# Mutating a nanobody against prefoldin subunit beta

Our target is prefoldin subunit beta from Candidatus Aenigmatarchaeota archaeon.

Target sequence: MADESVEQEYLLLQQQLRNILIQKEALKLQIAEIDAALNELSRCEEENVYKLVGNVMIKKKKEEVEKELNEVKEDSQIRINSLESVEKDLIEKIKRIEEKLKSKVS

Starting nanobody, numbered sequentially along the chain: QVQLVESGGGLVQAGGSLRLSCAASGSISGGLDYGWYRQAPGKQRDFLAVILYNGLTSYADSVKGRFTISRDNAKNTAYLQMNSLKVEDTAVYYCAALDVENVLIDYWGQGTQVTVSS

This is the structural model for those sequences.
């Protein structure tokens, strides 16, 4: 039926929205972990720290690690902004399909 | 590991058009989503457009109707068609690729300069 095709699009868009929200949440958790690490580094008086890379501990300068963490945080925020744009557009598309389905039922 | 190479930048007069390309190469374990961003001098990097692996697109309000993102999966390439260019579009334009299977992996190109003269 024609409803079957519209319902399939609706389900696909909902799945895409869920994936976008999961991606945003993962990035927000990454930022929270980075902020916690930066807070601990700000209280650390050692010149060097250890960074886990894969299963290897690598000694690095504290200032280098701080710079790297801030760069990852900035990139993560930029990605969240693009995901918010996709989220908005998906919500609008889903809303339009819901209106079509509602008008056919009523 | 994925490498991105942007091309197509340059000098153009206001009202003109440019088409940017972003070629992806390397180990692509899953599908890629592509995004275009830009950074003008003294400003933060701004989102412009994204195209998902399934073809869904989204645009920043500032470029809707003027810019079109597209992709060619056979060539692992994304494109940004920029029409009705304005002086305020002058920036370095960056391509990014996002691995749909791992949101924490992010690949950036080196950037291509776009300069719009009045």
């Amino acid at each position: 039926m024609a409803d079957e095709s519209v319902e399939q699009e609706y389900l696909l868009l909902q799945q895409q929205l869920r994936n976008i929200l999961i991606q945003k949440e993962a990035l927000k958790l990454q930022i929270a972990e980075i902020d916690a690490a930066l807070n601990e580094l700000s209280r650390c008086e050692e010149e060097n720290v250890y960074k886990l890379v894969g299963n290897v501990m690598i000694k690095k300068k504290k200032e280098e690690v701080e710079k790297e963490l801030n760069e990852v945080k900035e990139d993560s925020q930029i990605r969240i902004n693009s995901l918010e744009s996709v989220e908005k557009d998906l919500i609008e598309k889903i809303k339009r399909i819901e209106e079509k389905l509602k008008s056919k039922v009523s | 590991q994925v490498q991105l190479v942007e091309s197509g930048g340059g000098l153009v007069q206001a009202g003109g058009s440019l088409r940017l390309s972003c070629a992806a190469s390397g180990s692509i374990s899953g599908g890629l989503d592509y995004g275009w961003y830009r950074q003008a001098p003294g400003k933060q990097r701004d989102f412009l457009a994204v195209i998902l692996y399934n073809g869904l697109t989204s645009y920043a309000d500032s470029v809707k109707g003027r810019f079109t993102i597209s992709r060619d999966n056979a060539k692992n390439t994304a494109y940004l068609q920029m029409n009705s260019l304005k002086v305020e579009d002058t920036a370095v334009y960056y391509c990014a690729a996002l691995d749909v299977e791992n949101v924490l992996i992010d690949y950036w190109g080196q950037g291509t300069q776009v300069t719009v003269s009045s």

Every structure and binding outcome here is computed, and none has been measured.

## Step 1: V50A

If the binder undergoes V50A, its complex with the target is predicted to form far less readily. V50, in CDR2, only grazes target V86, yet with alanine no reliable binding pose emerges. So light a contact hardly explains this; perhaps valine also supports its neighbours in the binder.

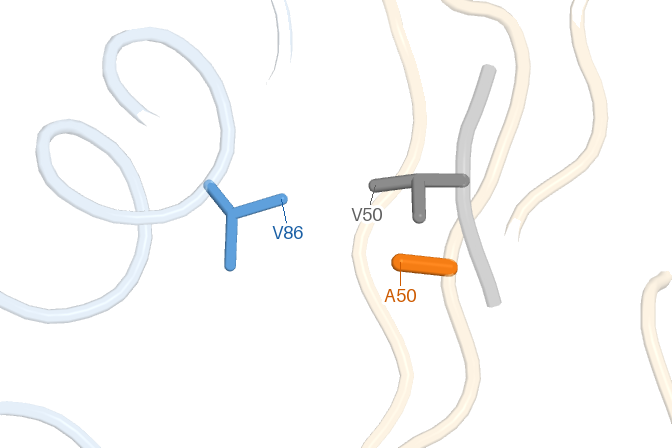
V50A beside target V86, with the old side chain gray, the new one orange and target residues blue. Here and below, any dashes link polar atoms that lie close in one sampled model; the discussion ignores those that don't recur across predictions.

## Step 2: V50P

V50P likely makes a far poorer binder than the template, still our starting sequence. Again a faint touch on target V86 gives way to an uncertain pose. Proline and alanine both favor extended backbone less than valine does, which could account for both results.

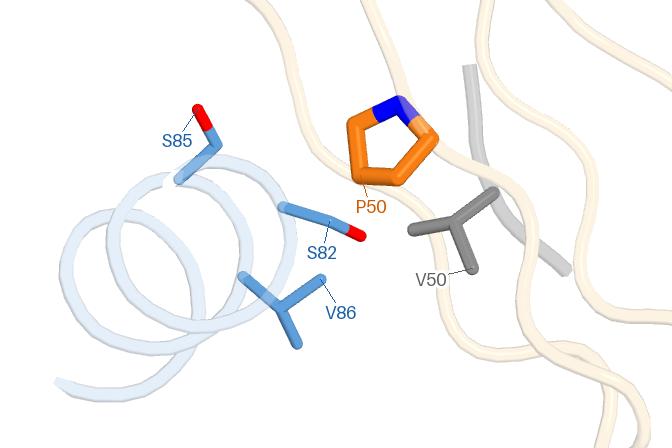
V50P with target S82, S85 and V86.

## Step 3: N54Y

If we introduce N54Y, predicted binding weakens sharply. N54, also in CDR2, just reaches target Q16, and the tyrosine variant finds no dependable placement. A small amide can pair with glutamine, where an aromatic ring may be too bulky.

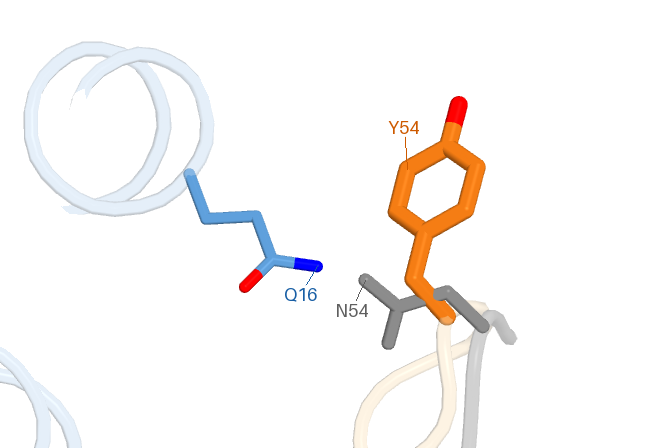
N54Y with target Q16.

## Step 4: N54M

With N54M, the modelled complex seems more loosely bound, though the drop is smaller than with tyrosine. The pose is again unresolved. Methionine is flexible but lacks an amide, so both results suggest that a compact polar group suits the space beside target Q16.

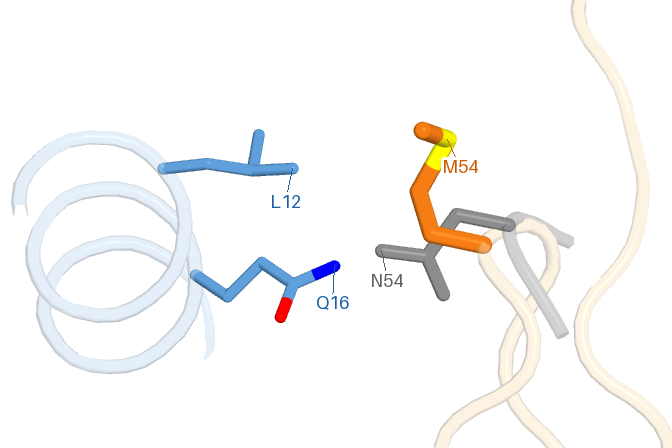
N54M with target L12 and Q16.

## Step 5: Y59R

The Y59R variant is predicted to bind much less strongly than the template. Y59, in CDR2, hydrogen-bonds to target S85 through its backbone, and with arginine we have no trustworthy pose. Arginine has the same backbone groups, so that bond alone doesn't explain the loss.

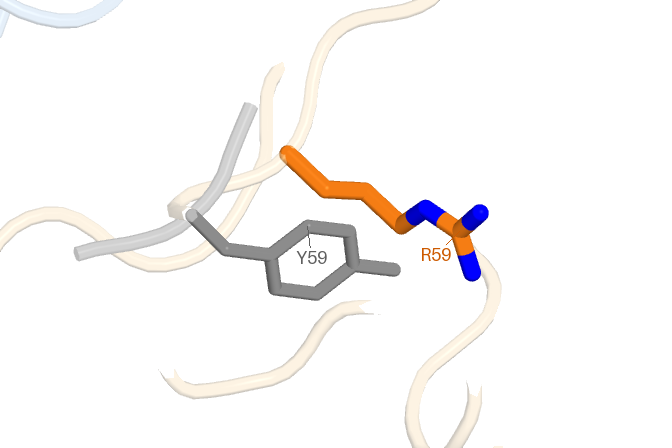
Y59R, with no target residue close enough to draw.

## Step 6: L52V

If the binder undergoes L52V, we expect the complex to form much less readily. L52, in CDR2, brushes target V86, while the valine variant cannot be placed with confidence. Both are hydrophobic, so leucine's extra reach or its shape may be what matters.

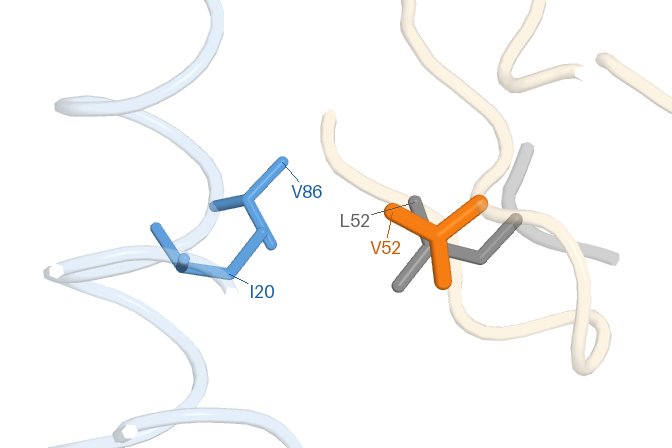
L52V with target I20 and V86.

## Step 7: D106K

D106K likely gives a poorer binder than the template. D106, in CDR3, sits close to target D75, another negative charge, so lysine might be expected to help. Instead, the pose becomes uncertain. Target R79 is also nearby, and we may simply be trading one repulsion for another.

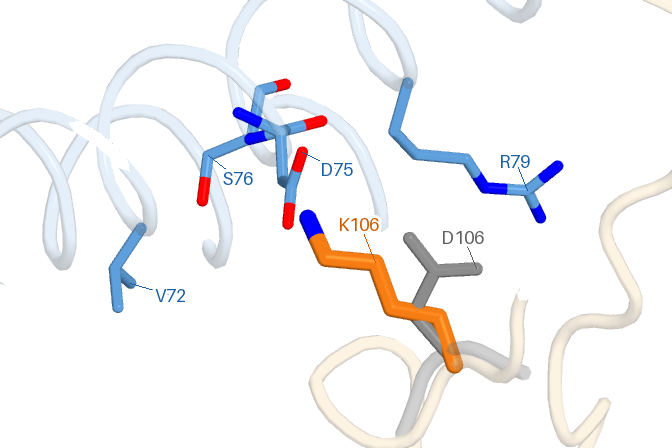
D106K with target V72, D75, S76 and R79.

## Step 8: L104F

If we introduce L104F, predicted binding improves. In CDR3, L104 rests against target L27 and Q30; phenylalanine keeps those contacts and extends to A26. Meanwhile, the backbone of binder D99 gains a hydrogen bond to target R79, and binder V103 settles against that arginine. The broader ring plausibly covers more of the helix and helps seat the loop. This variant becomes the template.

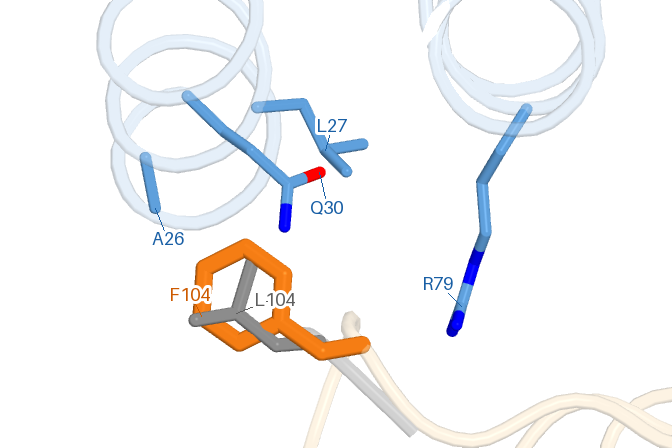
L104F with target A26, L27, Q30 and R79.

## Step 9: L32F

With L32F, the modelled complex seems more tightly bound. Neither leucine nor phenylalanine at this CDR1 position keeps a consistent contact with the target, so the contacts don't explain the gain. The ring might steady the binder's own loops. We carry L32F forward alongside L104F.

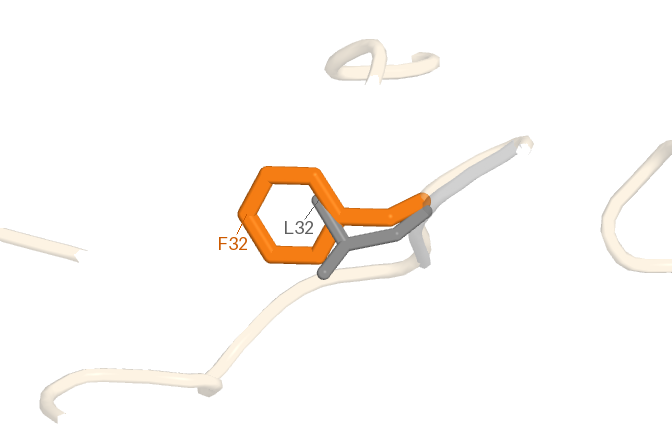
L32F, with no target residue close enough to draw.

## Step 10: T57R

The T57R variant is predicted to bind about as strongly as the template. T57, in CDR2, only skims target D89, and arginine does no more. An opposite charge is available, but no salt bridge appears. We keep threonine.

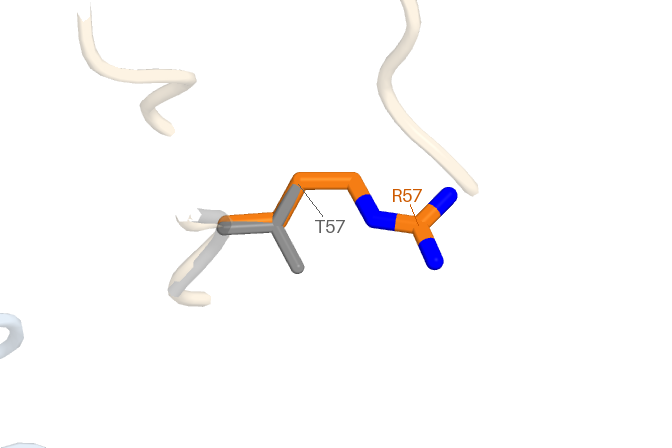
T57R, with no target residue close enough to draw.

## Step 11: Y59V

If the binder undergoes Y59V, the complex is expected to form about as readily. Tyrosine's backbone hydrogen bond to target S85 gives way to glancing contacts with S85 and D89. Neither the ring nor that bond seems essential here. The earlier loss may reflect arginine's charge or length, although the template was different then. Y59 stays.

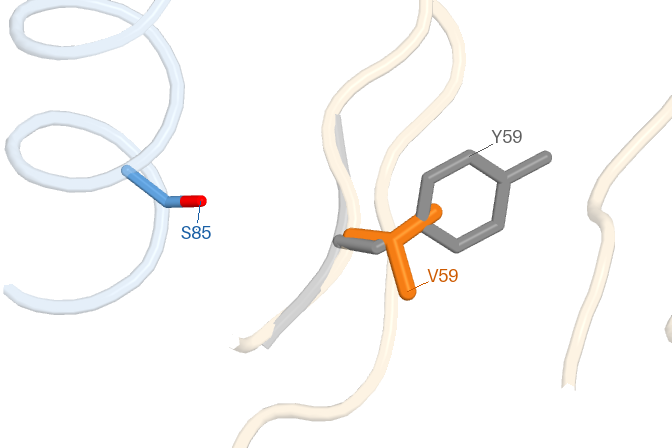
Y59V with target S85.

## Step 12: L52S

L52S likely makes a far poorer binder than the template. L52 now lies against target V86, whereas serine holds no lasting contact. Binder S58 also loses its packing against target S85. As with valine, shortening this side chain may leave a gap that unsettles CDR2.

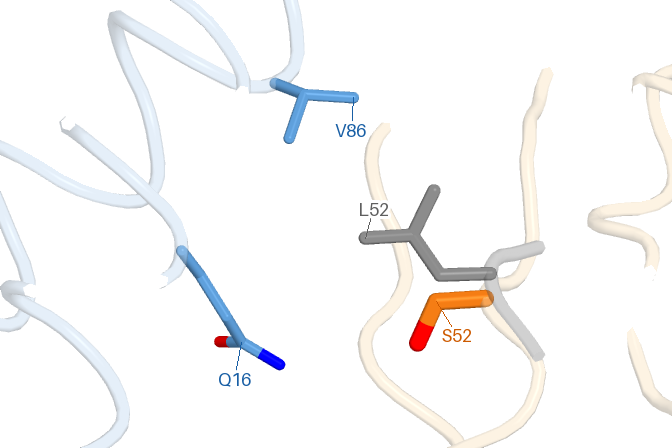
L52S with target Q16 and V86.

## Step 13: L98Y

If we introduce L98Y, predicted binding improves. Both side chains at this CDR3 position lean on target R79, but an aromatic face is a natural partner for arginine's flat, positive end.

The surroundings change too. Binder D33, in CDR1, gains a salt bridge to R79, while binder D99 and V103 lose their backbone hydrogen bonds to it, and V103 no longer nestles against it. Ring and salt bridge together apparently outweigh those losses. L98Y joins the template.

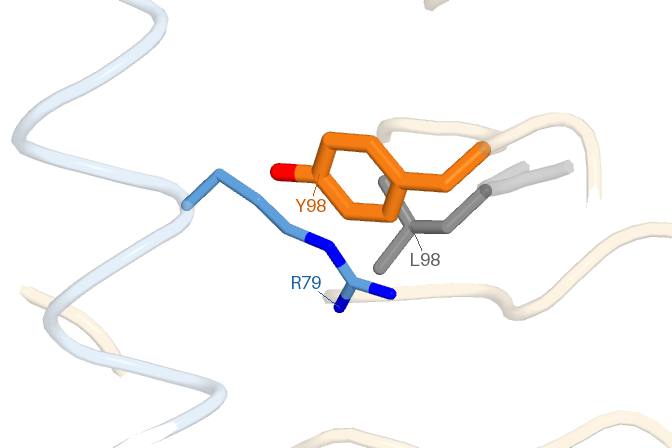
L98Y with target R79.

## Step 14: F104E

With F104E, the modelled complex seems more loosely bound. Phenylalanine covers target A26, L27 and Q30, while glutamate only grazes Q30 and R79. Binder D99 and V103 regain their backbone bonds to R79, but binder D33 loses its salt bridge. Leucine and phenylalanine both lie against this patch, which suggests that it wants a nonpolar partner. We keep F104.

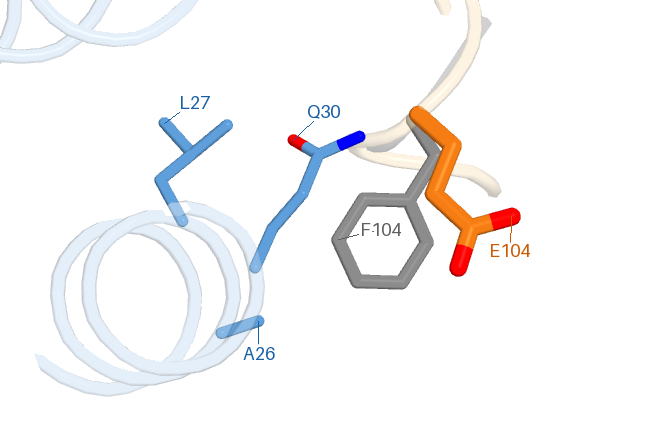
F104E with target A26, L27 and Q30.

## Step 15: L56G

The L56G variant is predicted to bind far less strongly than the template. L56, in CDR2, lightly touches target V86 and L90, and glycine makes no persistent contact. The loss is large for such modest contacts; glycine may both uncover those hydrophobic residues and make the loop too flexible.

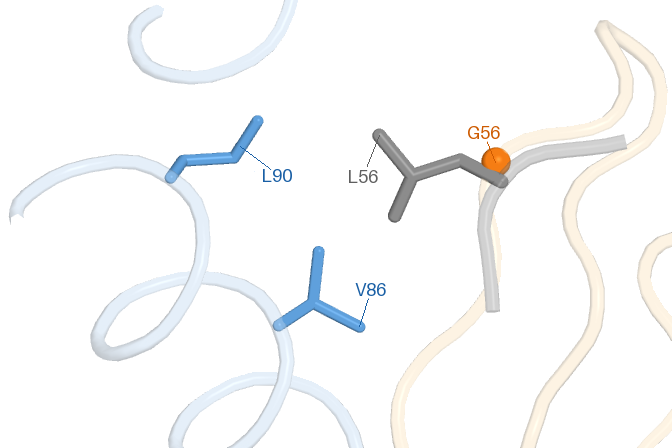
L56G with target V86 and L90.

## Step 16: L52D

If the binder undergoes L52D, we expect the complex to form far less readily. In this template, L52 presses against target Q16, which aspartate scarcely reaches. Binder K64 gains a salt bridge to target D89, but that doesn't compensate. Valine, serine and aspartate all fare badly here, pointing to a need for leucine's length and nonpolar bulk together.

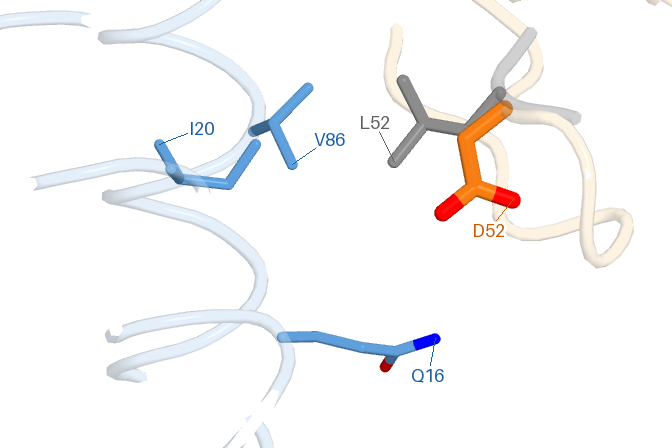
L52D with target Q16, I20 and V86.

## Step 17: Y98P

Y98P likely gives a far poorer binder than the template. Proline still contacts target R79, and binder D106 now bridges to that arginine and escapes its closeness to target D75. However, binder D33 loses its salt bridge to R79, and binder V103 comes off target L27. Proline offers no aromatic face and, unlike leucine or tyrosine, may distort the base of CDR3. We keep Y98.

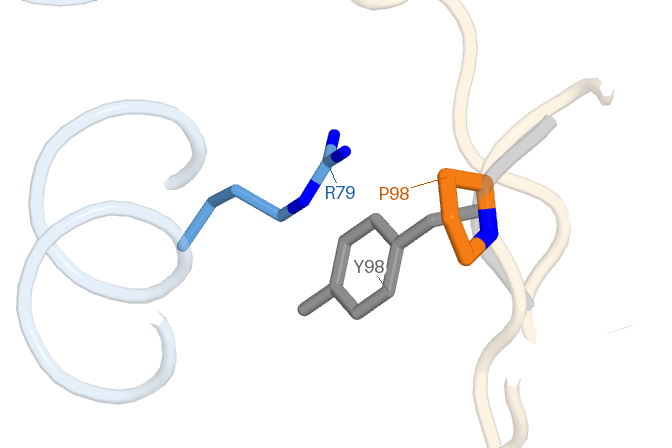
Y98P with target R79.

## The resulting design

The best design carries L32F+L98Y+L104F. It is predicted to bind far better than the starting nanobody, and its interface is modelled with confidence.

Final sequence: QVQLVESGGGLVQAGGSLRLSCAASGSISGGFDYGWYRQAPGKQRDFLAVILYNGLTSYADSVKGRFTISRDNAKNTAYLQMNSLKVEDTAVYYCAAYDVENVFIDYWGQGTQVTVSS

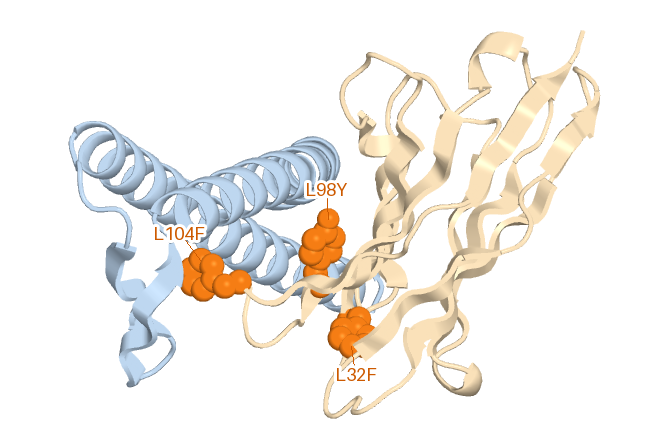
The whole final complex, with the target pale blue, the binder pale orange and the side chains that differ from the start as orange spheres.

## What this target wants from a binder

On this helical surface, the predictions favor aromatic residues in CDR3. Binder F104 covers target A26, L27 and Q30, with V103 beside it on target Q23 and L27. Target R79 is best served by the ring of binder Y98 together with the negative charge of binder D33. Phenylalanine is also favored at binder position 32, for reasons the contacts leave open.

In CDR2, the predictions favor the original residues: valine at 50, leucine at 52 and 56, and a small amide at 54, which hydrogen-bonds to target Q16 in the final model. Binder S58 hydrogen-bonds to target S85 and D89. From the framework, Y37, R45 and W108 meet target I78, and F47 rests on target S82 and S85. These framework residues and S58, like D33 and V103, are never mutated, so their importance is inferred from contacts.

The predictions argue against shrinking binder positions 50, 52 or 56, enlarging 54, or placing proline at 50 or 98. They also disfavor a negative charge at 52 or 104, arginine at 59, and lysine at 106, even though the aspartate there stays close to target D75. Arginine at 57 and valine at 59 are tolerated, with no predicted gain.